Designing a minibinder against an actinomycete SMI1/KNR4 family protein

The binder covers a patch of the target, an SMI1/KNR4 family protein from Actinomycetes, made of helices and the loops around them. The patch mixes small and nonpolar side chains with exposed backbone. Every structure and binding effect described here is computed, and none is measured.

Target sequence: MTPEGGSPVERADPLAVLRRWEAQQGRRLVDPSLAAWDDLDSEAVLRARSAWGPAVPSGTRYWSRRRYLSFGPDGAPERLIEVQLLSAHQPSLRARHSDLLVAGSLGECFWVYALTSTSGGDVHLRTLQDPAGSAWDPAAPGGAASDHDPLWVLPLSRVSARPVLLRAA

Starting binder, 70 residues: MSLKKARRIKKKELKKVIAQHLAMVEKGERDHPLSAEELDELFKLGKQTREARAAYLALGGSDDDDDDDD

In silico complex, binder last:
Amino acid sequence: MTPEGGSPVERADPLAVLRRWEAQQGRRLVDPSLAAWDDLDSEAVLRARSAWGPAVPSGTRYWSRRRYLSFGPDGAPERLIEVQLLSAHQPSLRARHSDLLVAGSLGECFWVYALTSTSGGDVHLRTLQDPAGSAWDPAAPGGAASDHDPLWVLPLSRVSARPVLLRAA
Amino acid sequence: MSLKKARRIKKKELKKVIAQHLAMVEKGERDHPLSAEELDELFKLGKQTREARAAYLALGGSDDDDDDDD
């Protein structure tokens, strides 16, 4: 029965799952990577940058790469969310130096959503608010994988946030 | 009247810390990764910027860059 139509669980779009979860929290998830700068959705990026002020780094790379905006019920931008899809075996959060610049600038408005798949295709979600202020230690980098954009690695086991089970369908 | 003066003072403070914050971000973007000490300073500047902005907004400040000279 379900195999033909039932295996969408493993191929469920994580964004669809997150959008549903954000909606349950009263927020609306927007994907700024659609090059919708000229559309209604691109207005969301402009609105978020205006609301968070000129201290936010302005390059398009900070707004389009696996990052999503989440707006509250009053239409105010609440979160810039970086989504990381992690291996279930040794899940680790990753941040490059350039990611730390954004995270440090946005503080509590910057979030990492870490997703690990479970057997059966459901997803565990952990959210980490303000990783620059709470989890990433500048004095303990994970080592320079790149001379120009070093990599910080944080094992998910060190993140205190409890996982939330999100059903794929 | 005194609210308008307080708002103008907070806006000047905010503008100053924004400039410091953006200068550190630009340094990290242009040349080399920031050192651990510079990253710590960036995080502190980011926090100071957000606090200064919150104080300005709490006094009824606006982000639209109105001609606030008056």

At the start, the binder's first helix lies along the target loop containing P54, A55 and P57. Its connecting loop crosses target H97, and its second helix covers target L101, G104 and their neighbors.

The first trial is D40S, in the second helix. What it does, basically, is boost predicted binding, so it is carried forward. Aspartate and serine both only graze target P138, though binder A36 now rests against target A139. A smaller, uncharged residue may let the helix settle beside this loop, but the contacts at position 40 do not explain the gain.

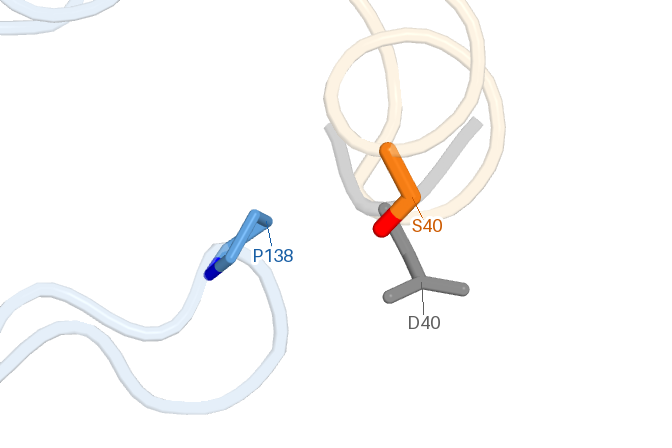
D40S beside target P138, with the old side chain gray, the new one orange and target residues blue. Only one of the repeated predictions is pictured each time, with dashes for its possible hydrogen bonds; the text counts only contacts that most of the models share.

Next is P33Q, in the connecting loop. Our model estimates that it diminishes binding. Proline lies against target H97, whereas glutamine hydrogen-bonds to the backbone of target D147, and the backbone of binder H32 gains a bond to H97. The new bonds apparently do not make up for the proline ring, which both supplies a nonpolar surface and stiffens the loop.

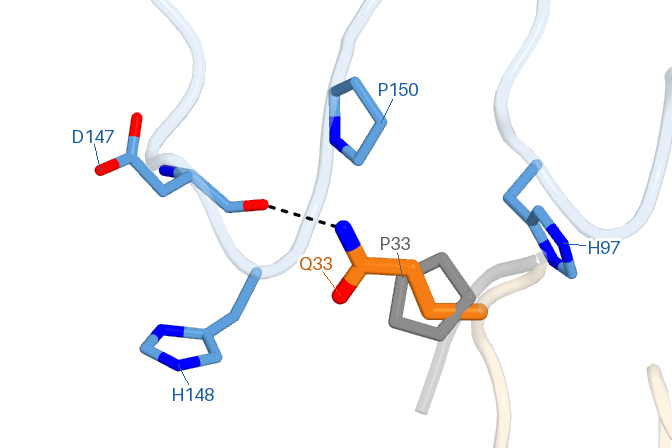
P33Q with target H97, D147, H148 and P150.

Introduced into the best design so far, V25H produces a large predicted loss in binding. In the first helix, valine lightly brushes target A55 and L101. Histidine presses more fully against L101, and binder P33 picks up target P150. The added contacts do not account for the loss, but a bulky, polar ring may fit poorly between these nonpolar residues.

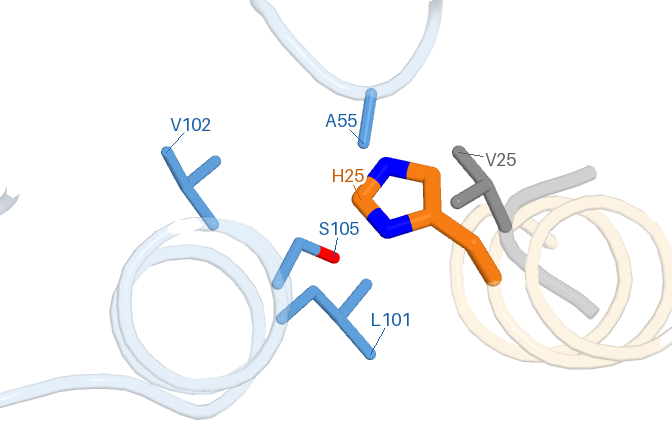
V25H with target A55, L101, V102 and S105.

What F43L does, basically, is sharply reduce predicted binding. From the second helix, phenylalanine sits among target L100, G104, A132 and P138. With leucine, the binder cannot be placed reliably, so its contacts are unknown. Leucine is also hydrophobic, which suggests that this site needs the size or flat shape of the ring.

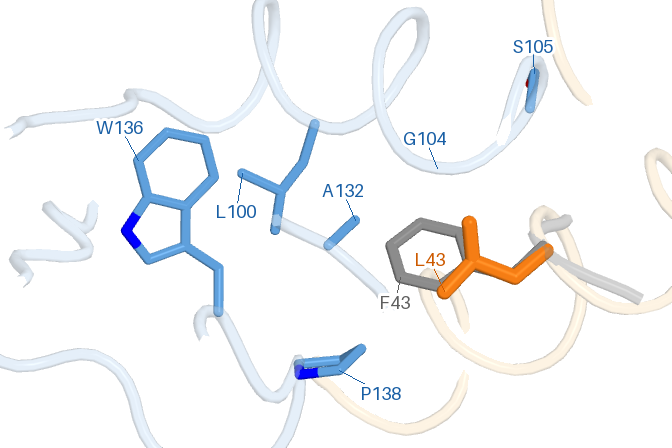
F43L laid onto the earlier design's pose, with target L100, G104, A132, W136 and P138.

For L22A, in the first helix, our model estimates little change in binding, and leucine is kept. Alanine still touches target P54, as leucine does, while binder E29 gains contact with target Y62 and a backbone hydrogen bond with target R61. A long side chain seems unnecessary here.

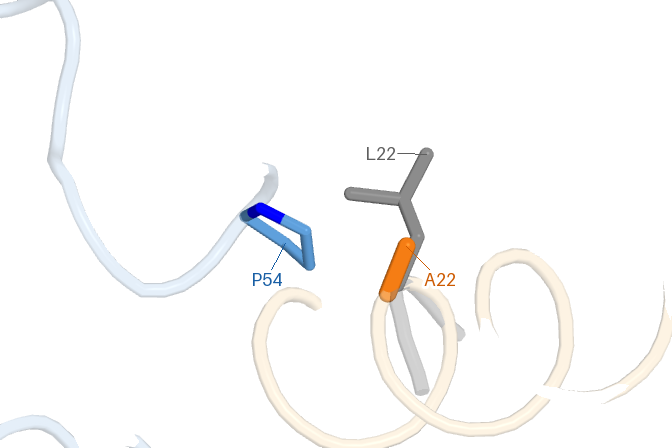
L22A beside target P54.

Made in the best design so far, F43S produces a large loss in predicted binding. Serine hydrogen-bonds to target D130 but gives up the ring's nonpolar contacts. Binder P33 and L42 gain contacts, while binder H21 loses its bond to target S105, and binder A36 and L39 leave target A139 and H97, respectively. Together with the leucine result, this suggests that the site needs filling by a large nonpolar group.

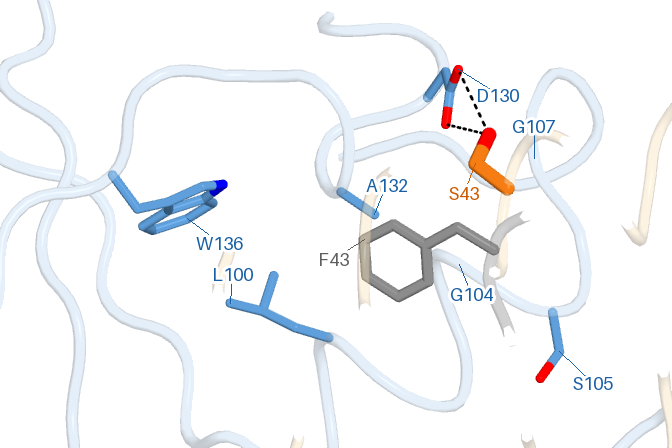
F43S with target L100, G104, D130, A132 and W136.

The basic effect of L34A is to cut predicted binding steeply. The backbone of this loop leucine hydrogen-bonds to target H97, and the alanine variant has no dependable placement on the target. Alanine has the same backbone groups, so the leucine side chain probably helps hold the loop in position to make the bond.

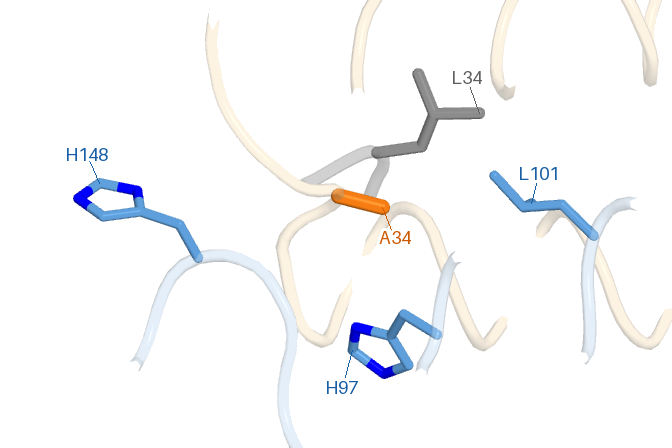
L34A with target H97, L101 and H148.

Our model estimates that R50N, in the second helix, greatly diminishes binding. Arginine hydrogen-bonds to the backbone of target S105, lies along target L106 and forms a salt bridge with target E108. With asparagine, the binder's position is uncertain. This short, neutral side chain can donate hydrogen bonds, but it probably lacks the reach to replace arginine.

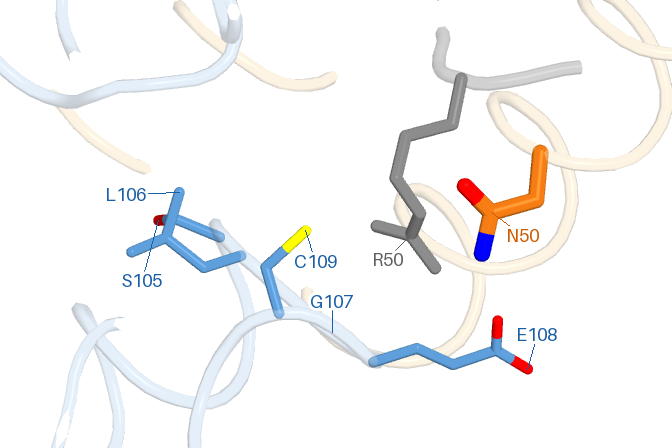
R50N with target S105, L106, G107 and E108.

Introduced at the same position, R50E produces a large predicted loss in binding. Again no trustworthy arrangement emerges. Glutamate cannot donate to a backbone carbonyl, and it would bring negative charge near target E108. Since neutral asparagine also fares badly, losing arginine's length and hydrogen bonding is a likelier shared cause than repulsion alone.

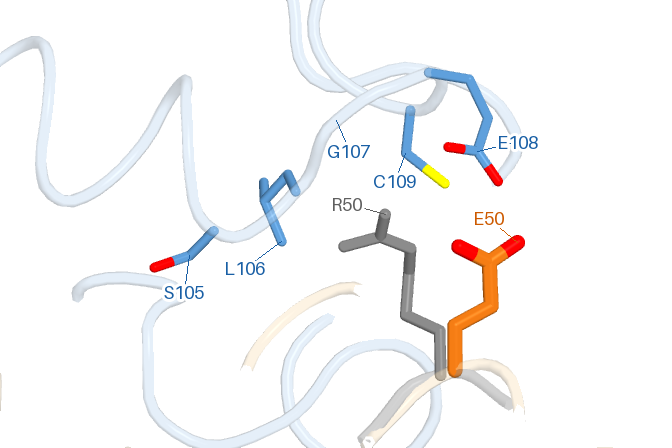
R50E laid onto the earlier design's pose, with target S105, L106, G107 and E108.

What A36E does, basically, is reduce predicted binding by a wide margin. Alanine, early in the second helix, nestles against target P138 and A139. The glutamate variant cannot be positioned with confidence. A long, charged side chain may simply have no room against this nonpolar stretch of loop.

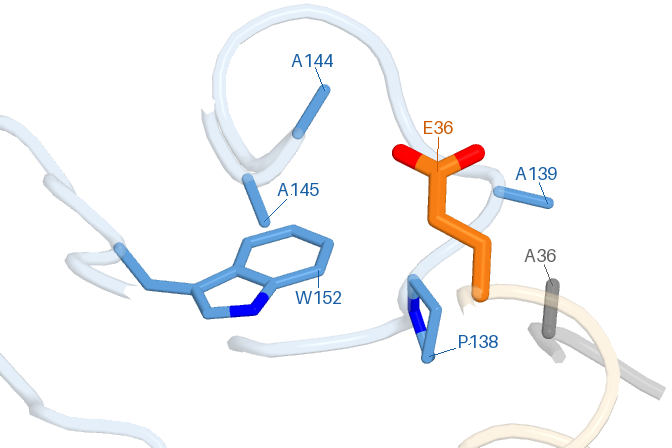
A36E with target P138, A139 and W152.

Our model estimates that L22P diminishes binding. Proline keeps leucine's contact with target P54, but the surroundings shift. Binder H21 trades its bond to target S105 for one to the backbone of target G104, and binder V25 gains target P57 and S105. Binder A36 leaves target A139, and binder R50 loses its bond to the S105 backbone. Because alanine is tolerated here, proline's distortion of the helix is a more plausible cause than its size.

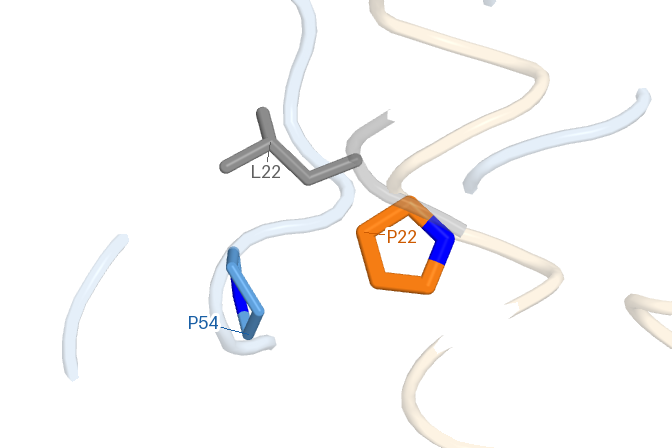
L22P beside target P54.

Added to the best design so far, G46A produces a large drop in predicted binding. Glycine, in the second helix, just reaches target S105, while alanine just reaches target G104. Binder E29 gains target Y62, but binder A36 loses target A139, and binder R50 loses both target L106 and its bond to the S105 backbone. Even a methyl group appears enough to wedge the helix out of place.

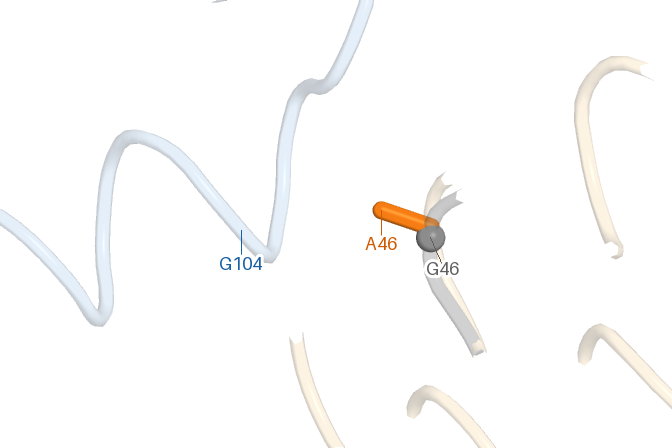
G46A near target G104, with the old binder laid onto the new pose.

What L42H does, basically, is boost predicted binding, and it joins D40S in the best design so far. Leucine, in the second helix, touches target L101. Histidine keeps that contact, extends to target G104 and S105, and hydrogen-bonds to the L101 backbone. A flat ring that can donate a hydrogen bond seems well suited to this exposed backbone.

Elsewhere, binder L22 gains target A55, and binder V25 and E29 gain target P57. Binder H21 loses its bond to target S105, binder A36 loses target A139, and binder R50 loses its salt bridge with target E108, so these interactions appear dispensable in this setting.

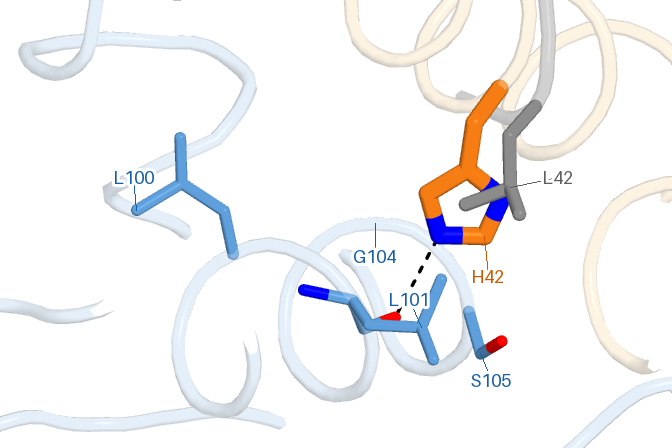
L42H with target L100, L101, G104 and S105.

Our model estimates that H32G leaves binding about the same, so histidine stays. This loop histidine has no consistent contact with the target, and glycine only skims target H97. The side chain seems to contribute little to the interface.

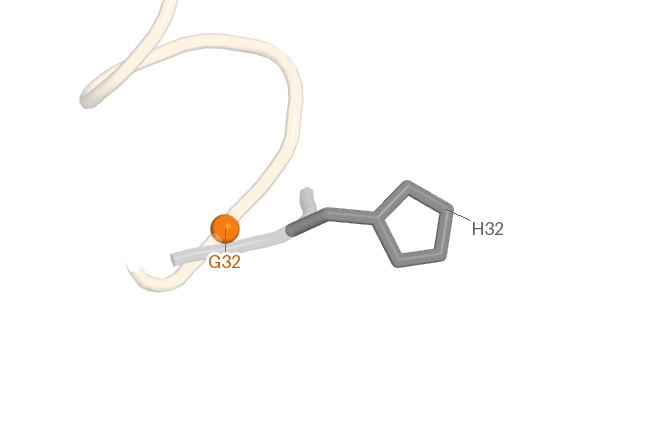
H32G, with no target residue close enough to be drawn.

Introduced into the best design so far, E29L produces a large loss in predicted binding. Glutamate, in the first helix, lies against target P57 and Y62 and hydrogen-bonds to target S58 and the backbone of target S58 and G59. Leucine keeps only Y62, and binder L22 and V25 both lose target A55. The carboxylate probably pins the helix to this loop, which a hydrocarbon side chain cannot do.

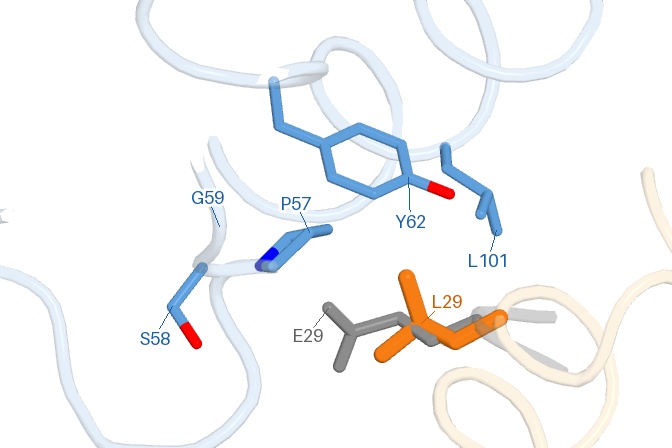
E29L with target P57, S58, G59 and Y62.

What I18L does, basically, is leave predicted binding as it was, and isoleucine is retained. Both residues rest on target P54 from the first helix, although binder L22 loses target A55 in the variant. Either branched nonpolar side chain seems to serve.

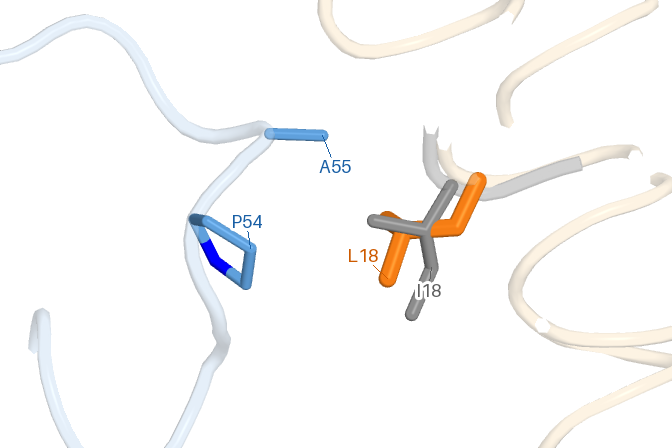
I18L with target P54 and A55.

The best design overall is D40S/L42H. It is predicted to bind far better than the starting design, and its interface is modelled with confidence.

Final sequence: MSLKKARRIKKKELKKVIAQHLAMVEKGERDHPLSAEELSEHFKLGKQTREARAAYLALGGSDDDDDDDD

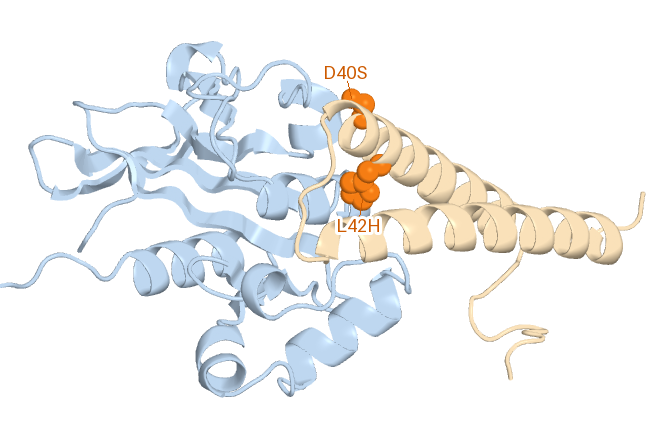
The whole final complex, with the target pale blue, the binder pale orange and the side chains that differ from the start as orange spheres.

Against this target, the predictions favor a snug nonpolar fit combined with hydrogen bonds to exposed backbone. On the binder, that means an aromatic F43 among target L100, G104, A132 and P138, and H42 bonding to the backbone of target L101. It also means a long hydrogen-bond donor, R50, at the backbone of target G104 and S105, and an acceptor, E29, at target S58 and G59. In the connecting loop, the predictions favor P33 and L34 against target H97.

Small residues are preferred at binder V25, A36 and G46, and serine is preferred to aspartate at position 40. Binder positions 18, 22 and 32 tolerate leucine, alanine and glycine, respectively. The predictions argue against proline at position 22, extra bulk at the close approaches, and shrinking the side chains at 34, 43 or 50.